User: What is the target, and where does the binder sit?

Model: It is a RinA-family phage transcriptional regulator from Actinomycetes, possibly just one domain. The mostly helical site combines hydrophobic residues near the N-terminus with a stretch rich in lysine and arginine. All structures and changes in binding here are computed, not measured.

User: The target sequence is MNDHPIWDYFDYRKAAIGVLQDYATQAVILQQGDGYANELKASLTSIGSPRFDGLPRGNNRHAGEARVCSILDNLDALKARNQKAQAYMDWFNPAWESLSDDDRLVLEVFFLDDLSAEDAAVKVAEHFYVERKTAFAKKQRALARFARLLFGRD

The starting 67-residue minibinder is SAEALRRRIVSLLRAGQPARAFEAFHSSDVNYDEGFEVLLEAAQEAPMSPETMEEFGRLLEEELDAD

Predicted complex (target, then binder):
């Protein structure tokens, strides 16, 4: 009795809201990851430029080695961050694509479009020709279905 | 108000009347989203018999599966 299915819903719902709120961050990490890596790689090329950086010297050679190590460390951290973001999206996307077009639109408007709850409800209500109360009900239903796809089997 | 709705729902759930708790939620003048949160919070607060909890769960599934 303490394991009544209703308590799983409470947990899954809260988790799904968090996932939706974090989605934009993960997408940005992946979208901009290549650009940042290219900037770091360009920094390596700049360190190796012969004409204006001059010849390596004792102190300059040591400083150049420290800078290269720092850049390589940053590339490793960027790779790890991008790998985590990719794993996130590999888990998120199948559930997201399994939603109906209507449920996906509802969740986009309420969670991904940076709207207030009231503005999101108005937009959903106008799209479906329903009242704001029904738009909020669509939100809760879409969220429940998405939470089941992400976390639940029952 | 949201607090009045919460107290009413808790009282109805404690009394073993989950269907009436849902009716109170639906007839409330509180915003649907806020009222739904109150319904869920009240369900976590209210002591319910196993029978009441099972019926509440069925009503919640119907609410979430409508459409």

Take N31G/Y32D/Q44E. The binder's loop residue N31 touches target F136, neighboring Y32 lies against K133, F136 and A137, and Q44 in helix 3 meets W7 and F10. Is this mutant predicted to harm or help the complex?

Model: Harm it, severely. No reliable binding arrangement emerges. Shrinking two loop residues may strip packing from F136, but no single substitution can be blamed.

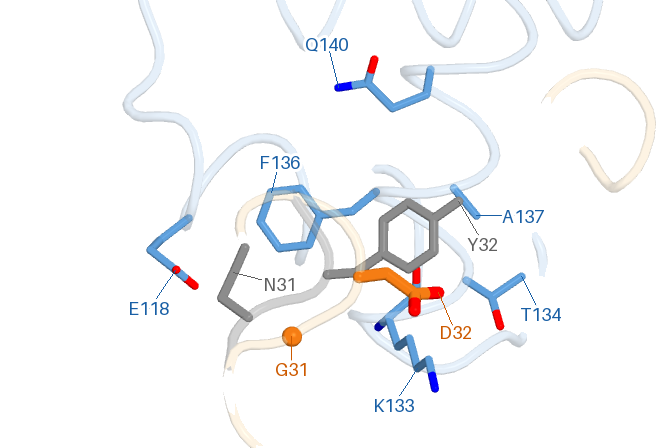
Y32D and N31G overlaid on the earlier pose near target K133, F136 and A137, with old side chains gray, new ones orange and target residues blue. Here and below, any dashes link polar atoms that lie close in one sampled model; the text goes by what most predictions agree on, which may be fewer bonds.

User: L64, in binder helix 4, nestles against target Y9, Q140 and A144. Is binding predicted to be better with L64I?

Model: No, worse, and the binder's placement becomes uncertain. Isoleucine is equally hydrophobic but branches nearer the backbone, so this spot probably selects for shape.

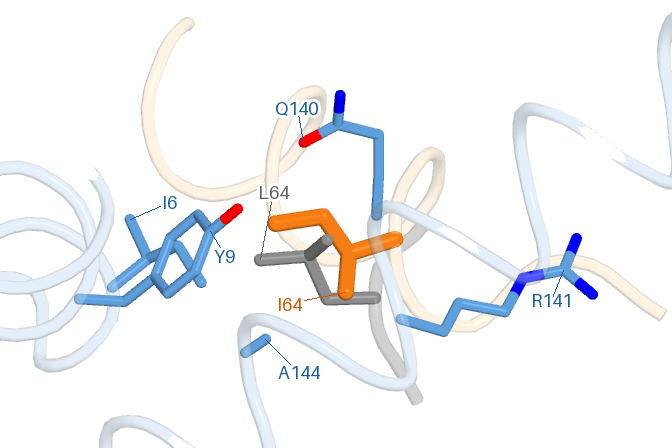
L64I with target Y9, Q140 and A144.

User: N31 touches target F136, while in helix 4, G57 grazes H4 and L60 contacts I6. Say whether N31Q/G57P/L60Y raises predicted binding.

Model: It doesn't; it lowers it, leaving no dependable pose. Proline could disrupt the helix, though its effect isn't isolated.

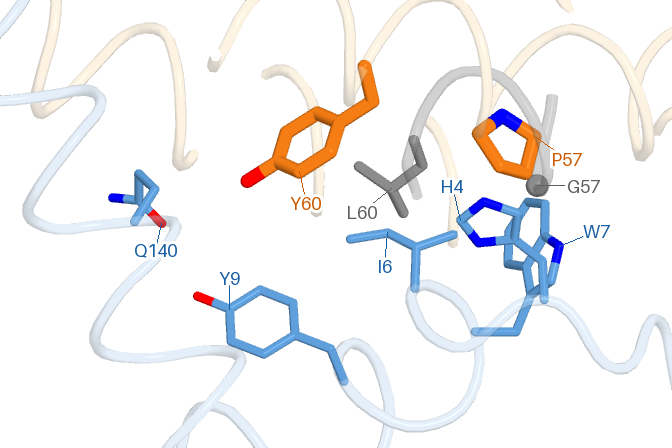
L60Y and G57P with target H4, I6 and W7.

User: E37 in helix 3 forms a salt bridge with target R13. Is the E37K mutant expected to hold on as well as before?

Model: No, less well, and its position is unresolved. Lysine probably replaces attraction to the arginine with repulsion.

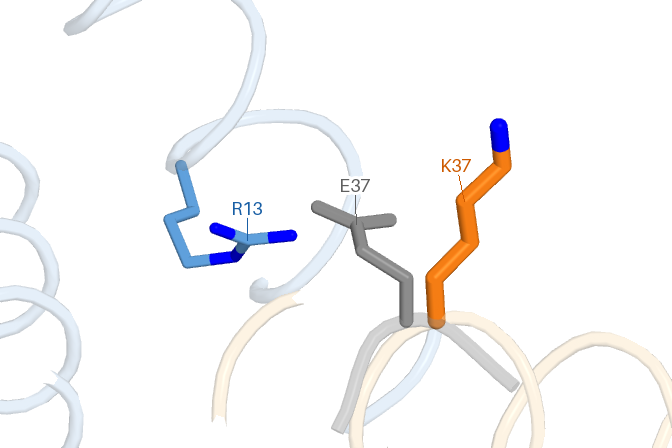
E37K with target R13.

User: L40 in helix 3 rests on target F10 and R13, Q44 meets W7 and F10, and A66 in the tail skims R141. How does L40M/Q44E/A66E change predicted binding?

Model: It leaves it about as is. M40 touches Y9 and F10, E44 trades W7 for a salt bridge with K14, and E66 finds no lasting partner. Binder F56 also reaches F10. Gains and losses may cancel, so the starting design stays.

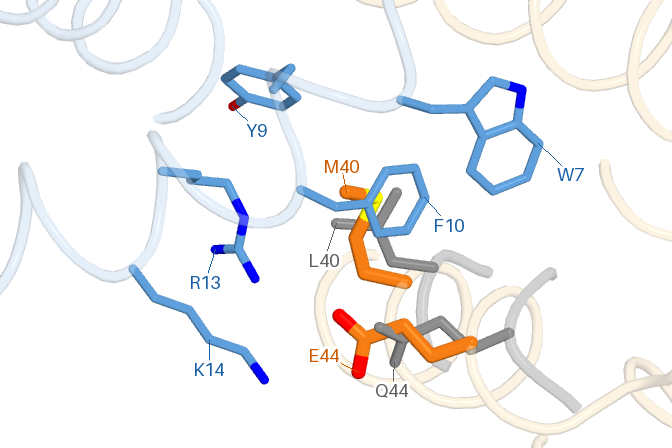
L40M and Q44E with target W7, Y9, F10, R13 and K14.

User: Does A66Q, at that light contact with target R141, make the modelled binder stickier?

Model: Yes, stickier. Q66 lies against R141 and hydrogen-bonds to it, including through backbone. A longer side chain with a neutral amide seems to suit this arginine. This becomes the best design so far, the base for further substitutions.

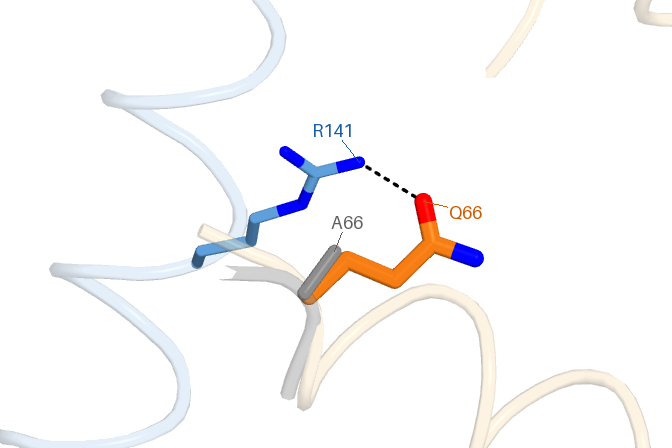
A66Q with target R141.

User: Y32 now covers target K133, F136, A137 and Q140, L40 touches Y9, F10 and R13, and D65 in helix 4 pairs with R148. Is Y32D/L40N/D65E harmful or helpful in the predictions?

Model: Very harmful. D32 gains a salt bridge with K133, but N40 keeps only F10, and E65 loses R148, merely brushing R145. The new charge pair seemingly cannot offset those losses.

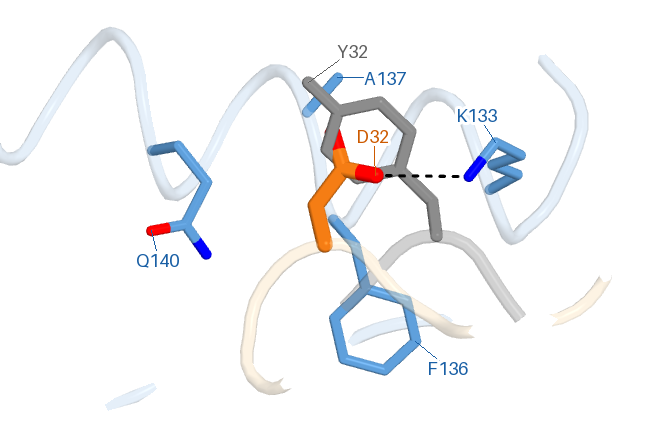
Y32D with target K133, F136, A137 and Q140.

User: P50 in helix 4 grazes target M1 and N2, L64 sits against Y9, Q140 and A144, and Q66 bonds to R141. Is P50I/L64Q/Q66A predicted to bind better?

Model: No, far worse, with no trustworthy pose. It undoes the favorable glutamine at 66 and makes a hydrophobic contact at 64 polar; both may contribute.

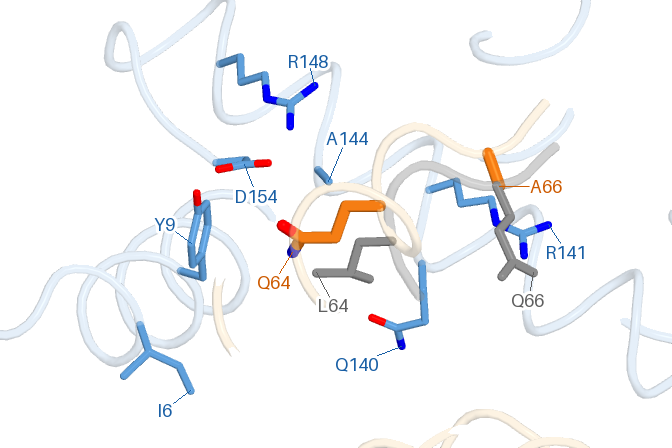
L64Q and Q66A with target Y9, Q140, R141 and A144.

User: Say whether Y32D alone, replacing the ring against target K133, F136, A137 and Q140, raises computed binding.

Model: It doesn't; it lowers it sharply. D32 keeps K133 and F136 but loses A137 and Q140, and Q66 loses its backbone hydrogen bond to R141. Aspartate appears too small to cover the surface tyrosine occupies.

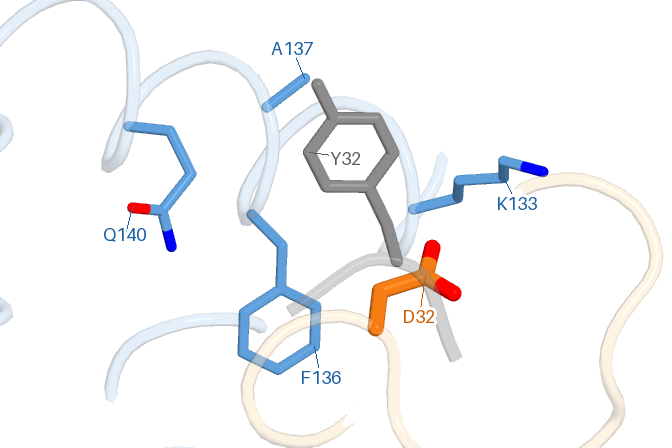
Y32D with target K133, F136, A137 and Q140.

User: G57 only brushes target H4 and I6. Should the G57A mutant still hold on as well?

Model: No, it is predicted to hold less well. A57 contacts I6, and binder A43 and Q44 reach W7. However, the tail loses Q66's backbone bond to R141 and D67's salt bridge with R145. The added methyl may nudge helix 4 out of place.

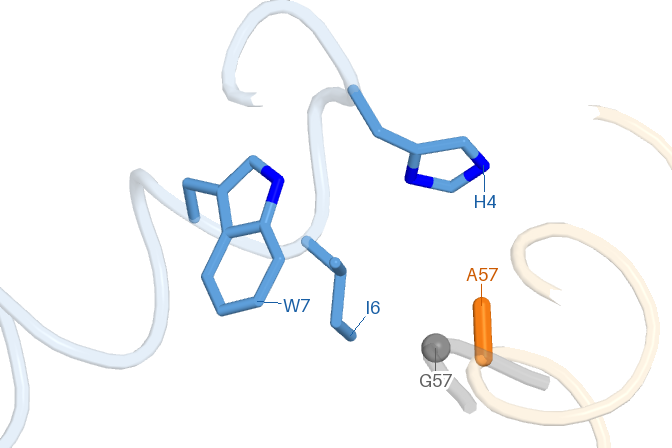
G57A with target H4, I6 and W7.

User: F36 in helix 3 leans on target Q140. Explain briefly how F36I changes predicted binding.

Model: It erodes it badly, and no clear pose remains. With these neighbors, the smaller isoleucine may leave a gap that the ring fills.

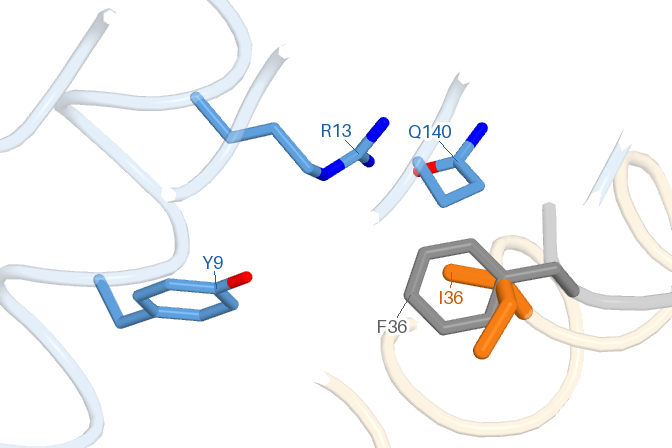
F36I with target Y9, R13 and Q140.

User: Y32 covers the patch around target F136, E63 in helix 4 makes a backbone hydrogen bond with R141, and D65 pairs with R148. Is Y32L/E63S/D65V predicted to be stickier?

Model: No, less sticky. The binder docks differently, and none of the new residues keeps a steady contact. Losing a ring and two acids together may unseat it from this basic surface.

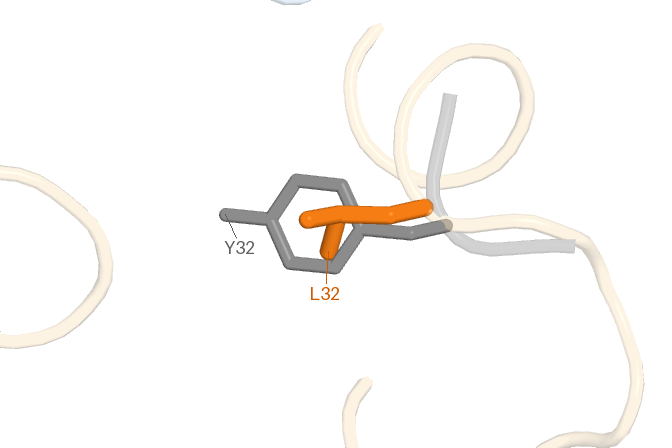
Y32L with the old binder overlaid on the new pose, where no target residue is close enough to draw.

User: Consider Y32I/E37Q/E51I. Y32 lies on that same patch, E37 pairs with target R13, and E51 in helix 4 has no regular partner. Harmful or helpful?

Model: Strongly harmful by prediction, with no settled placement. Removing both the ring and the charge facing R13 is a plausible cause, though the effects can't be separated.

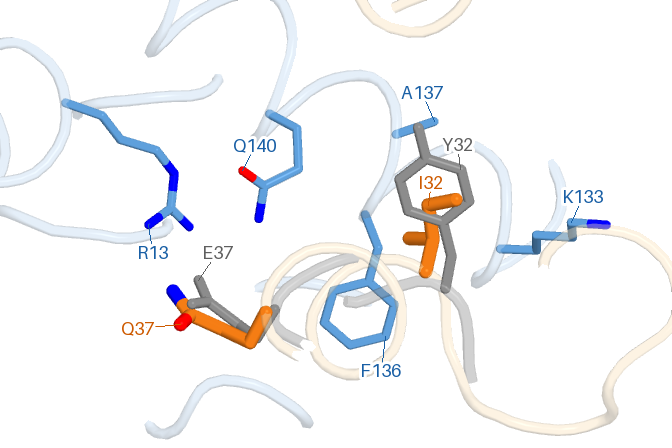
Y32I and E37Q overlaid on the earlier pose, with target R13, K133 and F136.

User: D65 makes a salt bridge with target R148. Does the modelled binder bind better with D65E?

Model: No, worse. E65 keeps the bridge, but binder D67 loses its own with R145. The extra methylene may shift the tail, although the contacts explain the drop only partly.

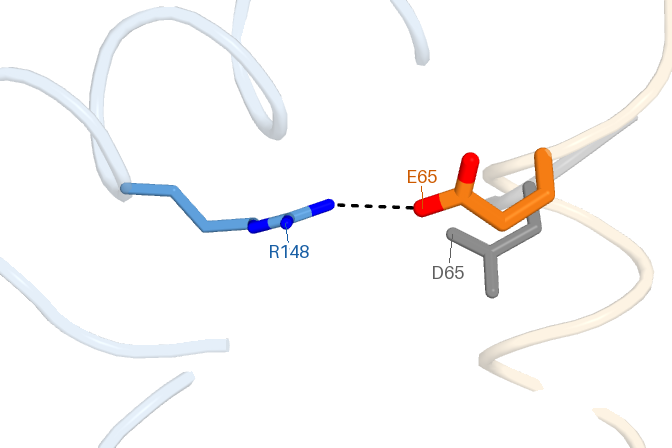
D65E with target R148.

User: Y32 covers target K133, F136, A137 and Q140, M53 in helix 4 touches N2 and W7, and E63 has its backbone bond with R141. Say whether Y32D/M53L/E63W raises predicted binding.

Model: It does, making this the best design so far. D32 pairs with K133 and touches F136, L53 meets H4 and W7, and W63 keeps the backbone bond while covering A137 and Q140. Those are exactly the residues Y32D alone leaves bare, so tryptophan may take over tyrosine's role, though its contribution isn't isolated. In the tail, Q66's backbone bond moves to R145, and D67's salt bridge is lost.

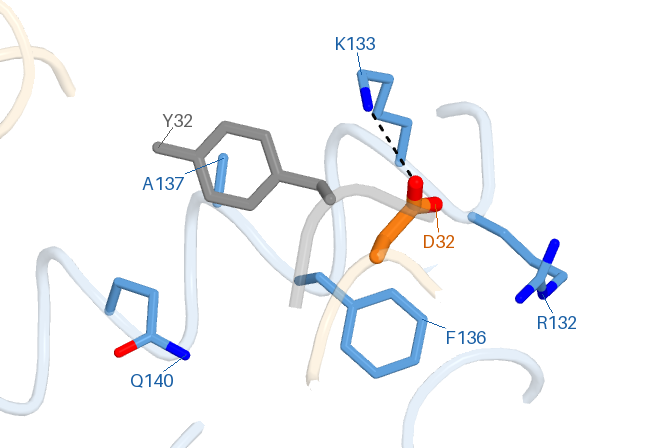
Y32D with target K133, F136, A137 and Q140.

User: F36 now touches target R13 and Q140, L64 meets Y9, Q140 and A144, and D67 has a backbone bond with R141. Is the F36A/L64F/D67A mutant expected to hold on as well?

Model: No, much less well. The pose changes, neither alanine keeps a stable contact, and F64 lands on H4 and I6. A hollow at 36 and extra bulk at 64 could both spoil the fit.

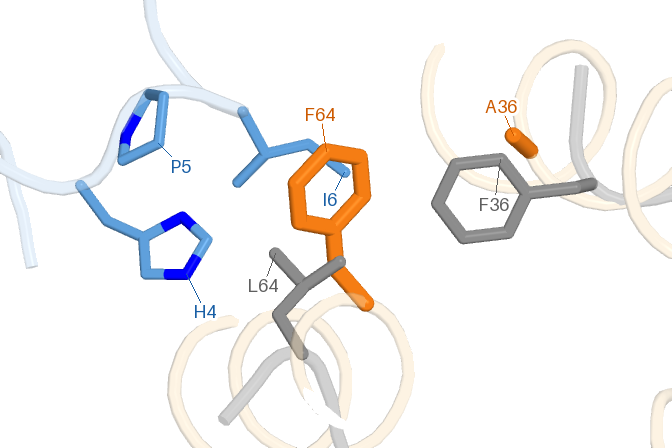
L64F and F36A with the old binder overlaid on the new pose, beside target H4, P5 and I6.

User: N31 now hydrogen-bonds to target E118, F36 touches R13 and Q140, and L40 rests on Y9, F10 and R13. What does N31Q/F36I/L40N do to computed binding?

Model: It boosts it, and becomes the best design so far. Q31 lies on F136, I36 adds F10 to its contacts, and N40 touches only F10. Binder D32 switches its salt bridge from K133 to K139, and D33 moves against R13. Since F36I alone fares badly in the earlier design, its fit probably depends on the surroundings, perhaps W63 or the change at 40.

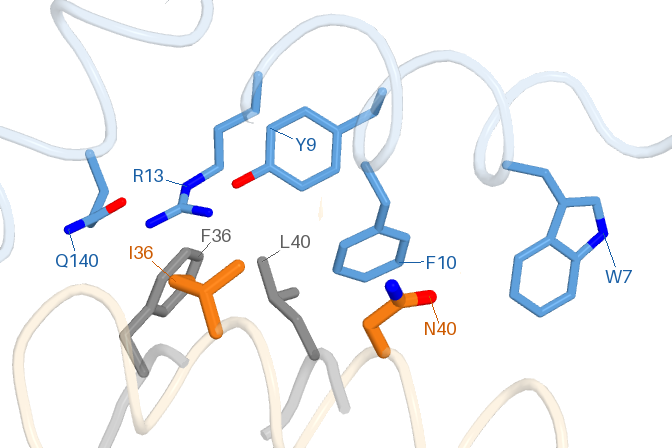
F36I and L40N with target Y9, F10, R13 and Q140.

User: E37 pairs with target R13, A43 in helix 3 touches W7, and L53 meets H4. Does E37R/A43M/L53I make the binder stickier in the predictions?

Model: No, far less sticky. M43 reaches W7 and F10, but R37 has no steady partner, I53 only skims N2 and H4, and binder L60 loses Y9 and F10. As with E37K, a positive charge facing R13 is a likely contributor.

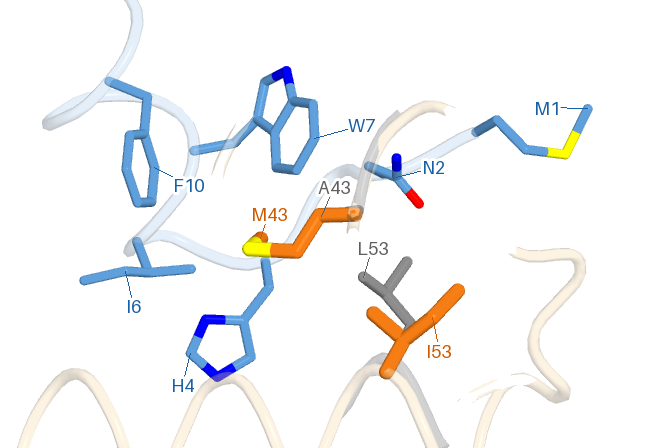
A43M and L53I with target H4, W7 and F10.

User: Loop residue M48 makes no lasting target contact, L60 sits on I6, Y9 and F10, and D65 pairs with R148. Is M48S/L60F/D65W predicted to be harmful or helpful?

Model: Harmful. S48 stays unengaged, F60 adds W7, and W65 spreads over A144, R145 and R148 without the salt bridge. Binder Q44 loses W7, and L53 loses H4. The larger rings may displace existing contacts, so broader packing need not be an improvement.

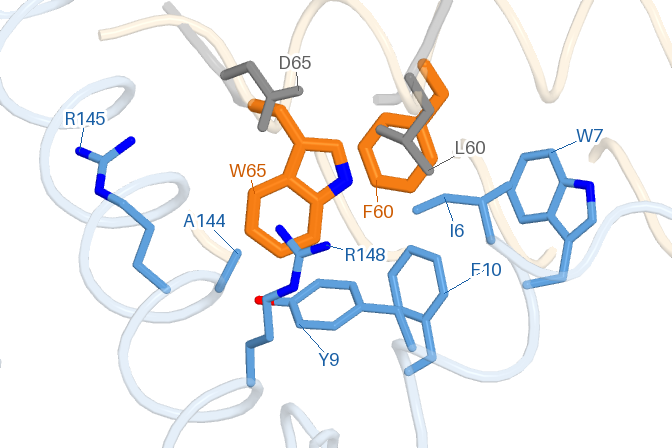
L60F and D65W with target I6, W7, F10, R145 and R148.

User: Which design comes out best overall?

Model: The one carrying N31Q/Y32D/F36I/L40N/M53L/E63W/A66Q. It is predicted to bind far better than the start, with a confidently modelled interface. Its sequence is SAEALRRRIVSLLRAGQPARAFEAFHSSDVQDDEGIEVLNEAAQEAPMSPETLEEFGRLLEEWLDQD

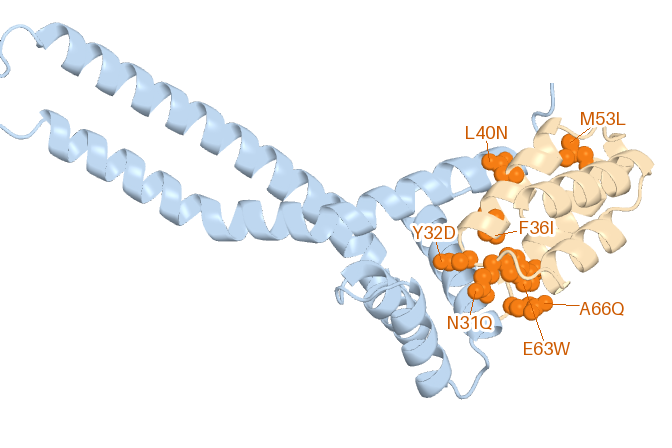
The final complex, with the target pale blue, the binder pale orange and side chains that differ from the start as orange spheres.

User: What does this target want from a binder?

Model: The predictions favor close-fitting hydrophobic side chains over target I6, W7, Y9 and F10, supplied by binder I36, A43, L60 and L64. They also favor acids facing the basic residues: D32 and D33 at K139, D33 and E37 at R13, the short D65 at R148, and D67 at R145. Glutamine at 66 against R141 is the one gain isolated to a single substitution.

Target A137 and Q140 appear to want an aromatic cover, from either binder Y32 or W63. D32 and I36 are favored only in combinations, so they should be carried over with their accompanying substitutions. The predictions argue against positive charge at 37, replacing leucine at 64, enlarging glycine at 57, and lengthening or neutralizing aspartate at 65.